The starting design is a 72-residue minibinder that sits against the C-terminal end of its target, a right-handed beta helix domain-containing protein from Emiliania huxleyi. Nothing here is measured: every structure and every effect on binding is a computed prediction.

Target sequence, possibly one domain of the full protein: MPCQLLSSRRGNELQRNGGAQIAISGRGTAPLVVGNALREAPAAAGVLCSAGARGCVRSNEIVGAGKAGVRVCEGSSTAVEYNGVRGGGECGISLSSGATSRVAANDVSRNRKAGVLVWGGETRPLLCRNTVHDGEQAGIYLYAAARGVLLRNEVYANAGAGVLITEGAQPLLPESMAWL

Starting binder: MKIEQGERALKFEYDGAIFYNNLNNPESYLAGAIEAYDYMIKKGTSKKEALKIVLKLLKIFEEHQKKKKKKK

The two are predicted to dock like this:
């Protein structure tokens, strides 16, 4: 029996919860994680989307996650949009293991690793209209044969390349020479 | 090695890596160029050759800034 964690809360604030994180799991529902303030999730992601999760993570403030602010993996397609993701101990938004999410209009900053990290040969997100800045490594980093589409992202003031691509990743950047 | 210049970014390809460095923000461009230098050293390029390439990247940035001033 698949475990499906549903979380749909508006205007809530979550602080210093050592074991509490918002997790979306499984293909059975499309939960909405909207308008939350998530702070200081030591040793954990702010929002985890896994096991084919759908739904939407929208308009949340995610600050100080011990790992990724938002992690999308295991074939999940959860939309991630209009979030503030900052001050994380690792990357801001991480996509892997076949994730296909639309990641749009997020403000990703001051994370200790890449702002947005995409890896794995079946991972194919759409990254559009995000602002990725003031991070400690590359703004957007794709590797390990990852694919996807990057369109109209604003990437600046990171301590590495705006977009870095290695290890056979092959994203499409239709307007990169005009829009980065 | 390939270098392609657009309006907002320079695309630098070297030994399996691609760097898109922001032409409209000096600190971002420099950060990307330094990251590329470190990558070239890690892949076995001599310091002399890696520096020569980085200087070329910086010259491209300088020329880009001059073109922007002339349009004023």

The binder's third strand pairs with the target's Gly162 to Ile165 strand through backbone hydrogen bonds from Ile18 and Tyr20. A binder loop carrying Glu7 and Arg8 meets the short target helix around Met177, and the binder's first helix lies along the target loop from Ala157 to Ala161. All mutations are in the binder, and residues numbered above 100 belong to the target. Each step builds on the current lead, the best design so far.

## Step 1: Arg8Lys

Loop residue Arg8 hydrogen-bonds to the target backbone at Met177 and Ala178 and rests against Ala178, Trp179 and Leu180. Swapped into the current lead, Arg8Lys is predicted to impair binding severely. No reliable binding pose emerges. Lysine keeps the charge, so arginine's broad, hydrogen-bonding tip is probably what matters.

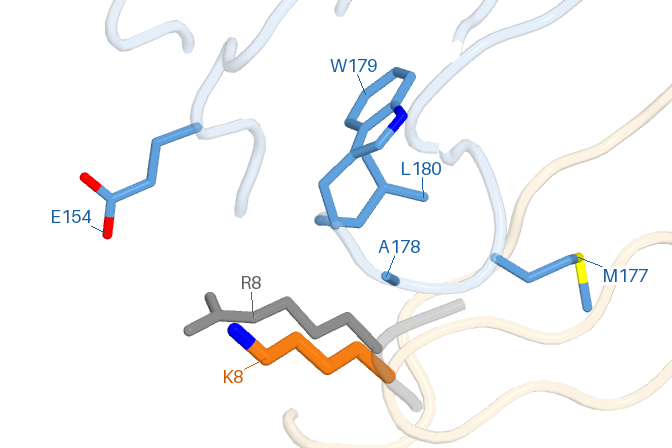
Arg8Lys near target Met177, Ala178, Trp179 and Leu180, with the old side chain gray, the new one orange and target residues blue. Here and below, any dashes link polar atoms that lie close in one sampled model; the text goes by what most predictions agree on, which may be fewer bonds.

## Step 2: Gly32Phe/Glu35Asp

In the first helix, Gly32 grazes target Gly160 and Ala161, while Glu35 lies against Gly160 and hydrogen-bonds to the Ala161 backbone. The binder with both mutations is expected to bind far less avidly than the current lead. It cannot be placed with confidence. Phenylalanine may crowd the target loop, or aspartate may fall short of it.

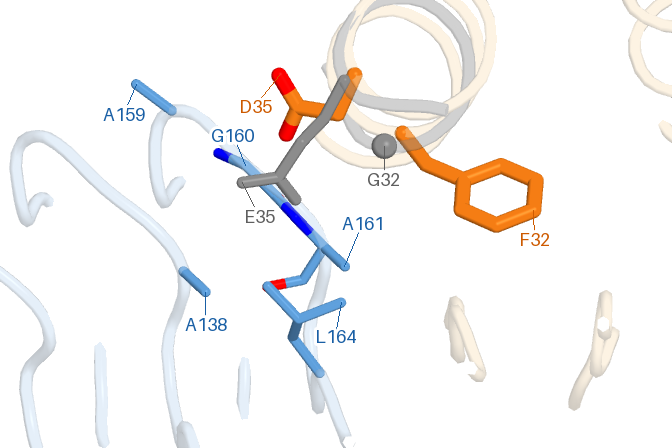
Gly32Phe/Glu35Asp overlaid on the lead's pose, near target Ala159, Gly160 and Ala161.

## Step 3: Glu7Lys/Lys11His/Tyr20Phe

All three original residues meet target Met177: Glu7 through its backbone, Lys11 from the second strand, and Tyr20 while also touching Val163 and Leu173. My read on the prediction is a large loss in affinity. With no dependable pose, the charge reversal, the shorter histidine and the missing hydroxyl all remain suspects.

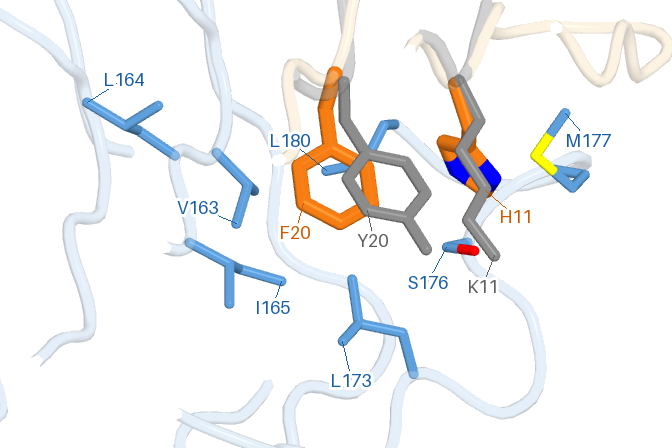
Lys11His and Tyr20Phe overlaid on the lead's pose, near target Val163, Leu173 and Met177.

## Step 4: Glu7Val/Arg8Tyr/Ala17Lys

Glu7 and Arg8 hold the target's Met177 backbone, and third-strand Ala17 brushes Ile165 and Thr166. Evaluated for binding, this trio gets a strongly unfavorable computed call. Its position on the target is unresolved. Losing arginine is a plausible cause given step 1, though the other mutations may contribute.

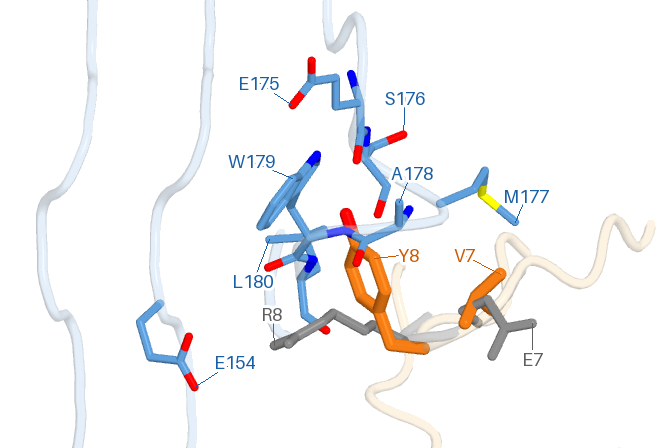
Glu7Val and Arg8Tyr overlaid on the lead's pose, near target Met177, Ala178 and Trp179.

## Step 5: Glu7Gly

Glu7's link to target Met177 is a hydrogen bond between backbones. A quick pass on Glu7Gly: it seems to hurt predicted binding. The bond disappears, leaving Gly7 only skimming Met177. Glycine's flexibility probably loosens the loop, a reminder that a side chain can matter even when the backbone makes the contact.

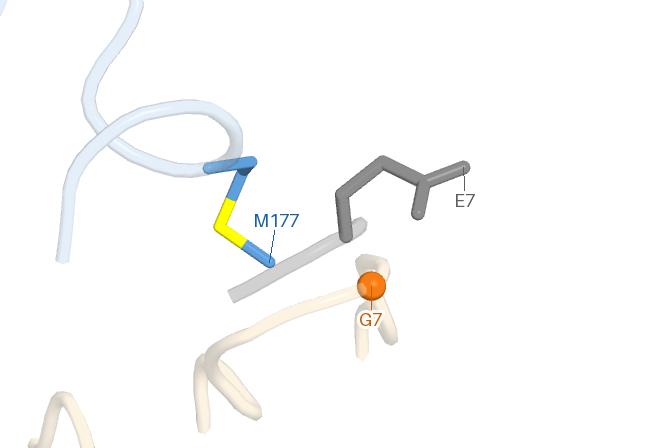
Glu7Gly beside target Met177.

## Step 6: Tyr20Lys

Tyr20 pairs with the target backbone at Gly162 and Val163 and nestles among Val163, Leu173 and Met177. Tyr20Lys is predicted to render the binder far less potent than the current lead. No convincing complex forms, likely because a flexible, charged side chain is a poor substitute for a ring on this greasy patch.

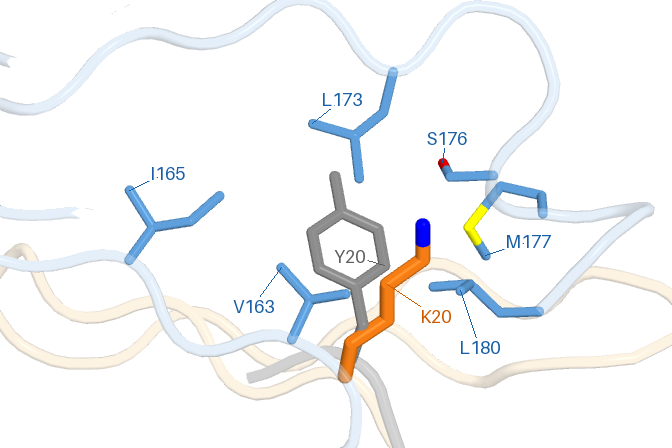
Tyr20Lys overlaid on the lead's pose, among target Val163, Leu173 and Met177.

## Step 7: Ile18Trp/Tyr20Phe/Ser28Tyr

Ile18 pairs with and leans on target Ile165, Tyr20 covers the hydrophobic patch, and first-helix Ser28 hydrogen-bonds to the Ala157 backbone. Swapped into the current lead, these mutations sharply impair modelled binding. The pose becomes uncertain. The added rings may be too bulky, or Tyr20's hydroxyl may be missed.

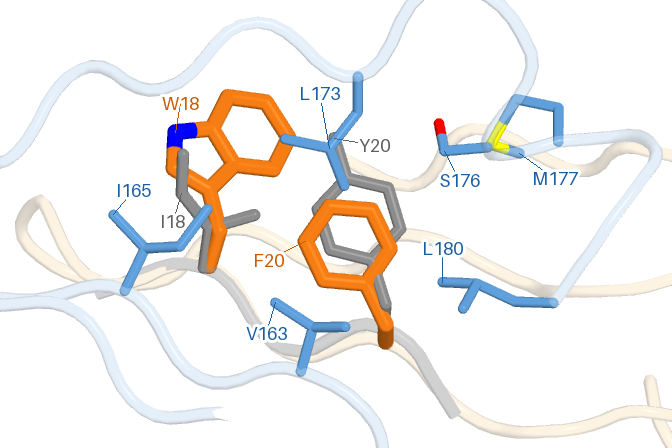
Ile18Trp and Tyr20Phe overlaid on the lead's pose, near target Val163, Ile165 and Leu173.

## Step 8: Ala9Ile/Asn21Thr/Ser28Ile

Second-strand Ala9 touches target Leu180, third-strand Asn21 grazes Ala161 and Gly162, and Ser28 bonds to Ala157. This variant is expected to bind much less avidly than the current lead. It has no trustworthy pose. Isoleucine cannot hydrogen-bond through its side chain as serine can, which is one possible explanation.

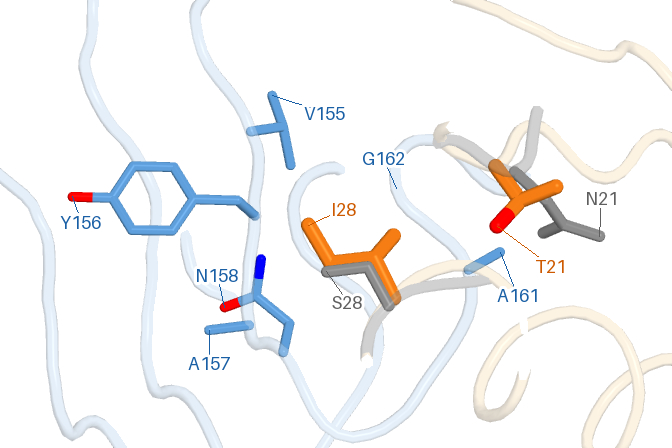
Asn21Thr and Ser28Ile overlaid on the lead's pose, near target Ala157, Ala161 and Gly162.

## Step 9: Glu7Tyr/Ala31Ser

Glu7 bonds to target Met177, while Ala31 in the first helix sits against Ala159 and Gly160. Here's my read on the pair: probably a steep drop in affinity, going by the prediction. The binder finds no clear seat, and this step alone cannot say which mutation is responsible.

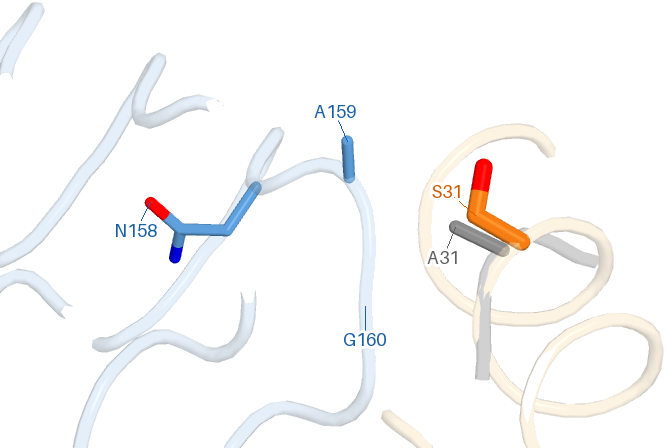
Ala31Ser overlaid on the lead's pose, near target Asn158, Ala159 and Gly160.

## Step 10: Ala31Ser

Now only Ala31 changes, at its contact with target Ala159 and Gly160. Evaluated alone, Ala31Ser draws a strongly unfavorable binding prediction. Again no reliable pose appears, so this mutation could account for step 9. A snug contact suited to a methyl group probably leaves a hydroxyl without water or a bonding partner.

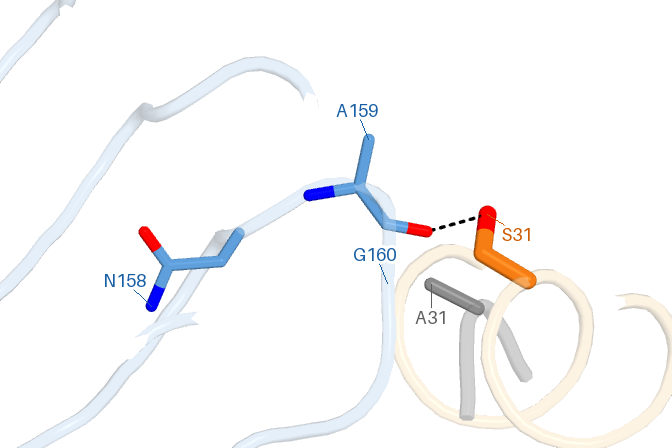
Ala31Ser beside target Asn158, Ala159 and Gly160.

## Step 11: Gln5Val/Asn24Arg

First-strand Gln5 only just reaches target Met177, and loop residue Asn24 has no lasting target contact. A quick pass on the pair: it seems to help predicted binding, and this variant becomes the current lead.

Arg24 forms a salt bridge with target Glu154 and lies against Leu180. Val5 makes no consistent contact, while Tyr20 gains one with Ile165. Arginine's reach to an acidic partner is the likeliest reason, although neither mutation is tested alone.

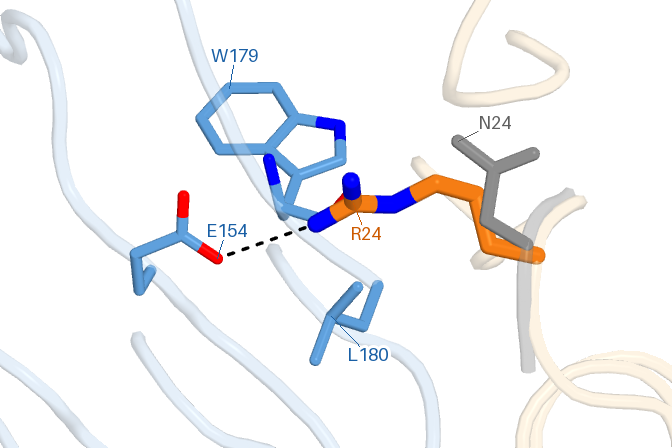
Asn24Arg with target Glu154, Trp179 and Leu180.

## Step 12: Ala9Leu/Tyr20Ile/Glu35Arg

In the current lead, Ala9 brushes target Trp179, Tyr20 covers the hydrophobic patch, and Glu35 bonds to the Ala161 backbone. These mutations may render the binder far less potent, according to the prediction. No credible pose remains. Losing the ring at position 20 would echo step 6, but the larger residues at 9 and 35 could also interfere.

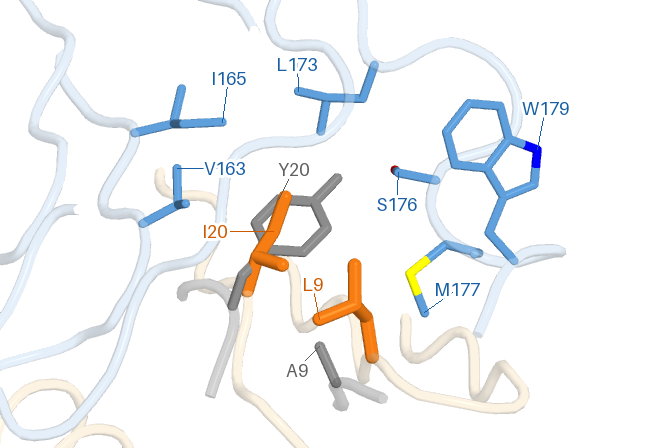
Ala9Leu and Tyr20Ile near target Val163, Ile165, Met177 and Trp179.

## Step 13: Ile34Lys

Ile34 lies in the first helix and makes no persistent contact with the target. Swapped into the current lead, Ile34Lys boosts predicted binding and is carried forward. Lys34 makes no persistent contact either, so the interface contacts do not explain the gain.

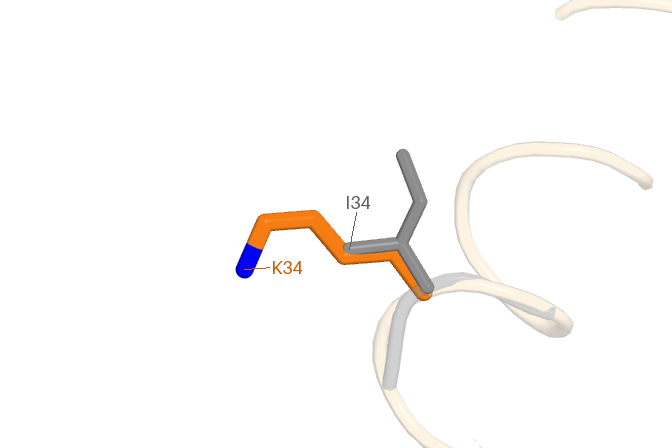
Ile34Lys, with no target residue close enough to be drawn.

## Step 14: Glu7Arg/Ser28Ile

Glu7 and Ser28 hydrogen-bond to the target backbone at Met177 and Ala157, respectively. The binder with both replaced is expected to bind far less avidly than the current lead. Its placement is unreliable. Ser28Ile recurs from step 8, which casts suspicion on it, though the charge reversal at position 7 may matter too.

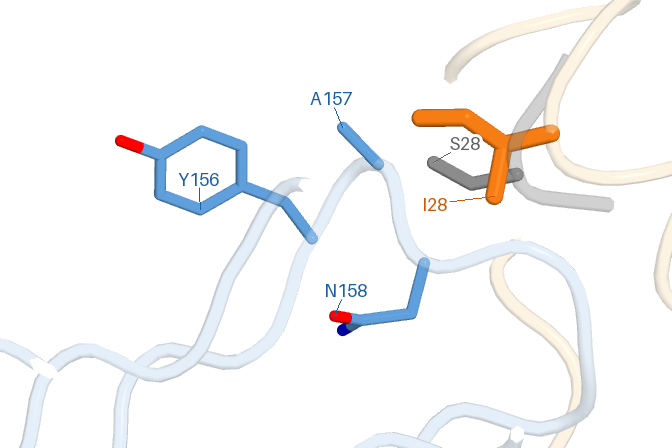
Ser28Ile near target Tyr156, Ala157 and Asn158.

## Step 15: Glu27Lys/Ser28Asp/Glu35Gln

Along the first helix, Glu27 has no regular target partner, Ser28 bonds to Ala157, and Glu35 meets Gly160 and Ala161. My read on this trio is a predicted gain in affinity, and all three mutations join the current lead.

Asp28 keeps the Ala157 hydrogen bond and adds contact with target Tyr156. Gln35 preserves glutamate's contacts, and Lys27 stays unengaged. A small polar residue that covers slightly more of the target may be the benefit, but the helix also becomes less negative, and the effects cannot be separated.

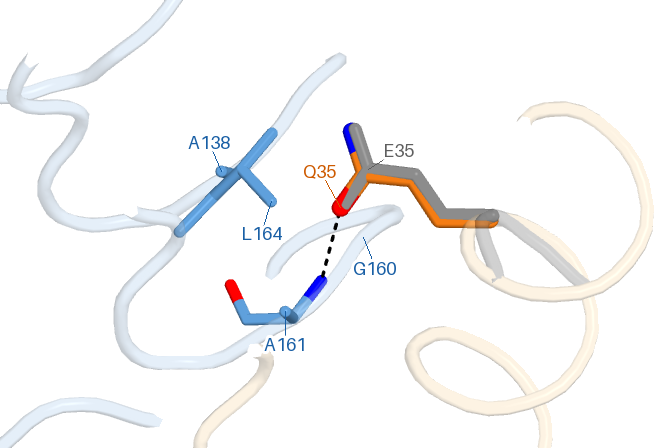
Glu35Gln near target Ala138, Gly160, Ala161 and Leu164.

## Step 16: Lys11Arg/Lys56Leu/Lys70Ala

Lys11 rests on target Met177, while Lys56 and Lys70 in the second helix have no stable target contacts. Evaluated for binding, the set gets a neutral computed call and is not kept. Arg11 rests on Met177 too, and Leu56 and Ala70 gain no partner, suggesting that either long, basic side chain serves at position 11.

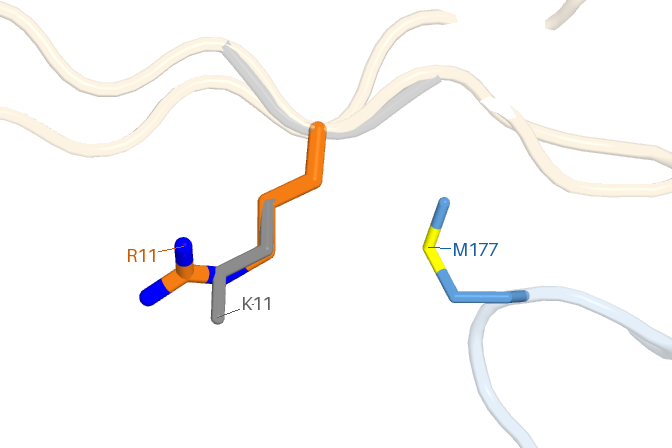
Lys11Arg beside target Met177.

## Step 17: Asn21Leu

Asn21, in the third strand, lightly touches target Ala161. A quick pass on Asn21Leu: it seems binding-neutral in the prediction, so the current lead stands. Leu21 makes fuller contact with Ala161, but the extra hydrophobic surface is apparently too small to matter.

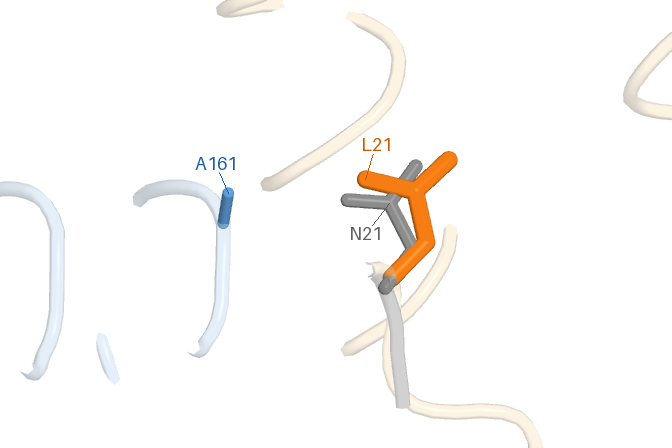
Asn21Leu beside target Ala161.

## What this target wants

The best design overall comes from step 15 and carries Gln5Val/Asn24Arg/Glu27Lys/Ser28Asp/Ile34Lys/Glu35Gln. Its predicted binding is far better than the starting design's, and its interface is modelled with confidence.

Final binder: MKIEVGERALKFEYDGAIFYNNLRNPKDYLAGAKQAYDYMIKKGTSKKEALKIVLKLLKIFEEHQKKKKKKK

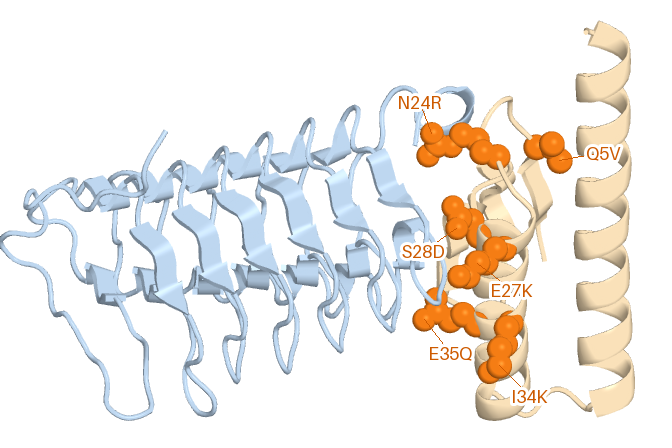
The final complex, with the target pale blue, the binder pale orange and the side chains that differ from the start as orange spheres.

The predictions favor a binder strand that pairs with the target's Gly162 to Ile165 strand and covers it with hydrophobic side chains: Ile18 on Ile165, Phe19 on Ala161 and Leu164, and Tyr20 in the patch around Val163, Leu173 and Met177. Polar Asn22 adds a hydrogen bond to the target's Val155 backbone. At the target's short helix, they favor Glu7 and Arg8 holding the Met177 backbone, with Ala9 against Leu180 and lysine or arginine at position 11.

Along the target loop, the favored binder offers a small polar residue at 28, alanine at 31, and glutamate or glutamine at 35. An arginine at 24 within reach of target Glu154 also looks useful, though, like Asp28, it is only seen alongside other mutations.

The clearest things to avoid in these predictions are glycine at 7, lysine at 8 or 20, and serine at 31, each unfavorable on its own. Bulky residues at 9, 28 and 32 look risky as well, but that evidence comes only from combined mutations.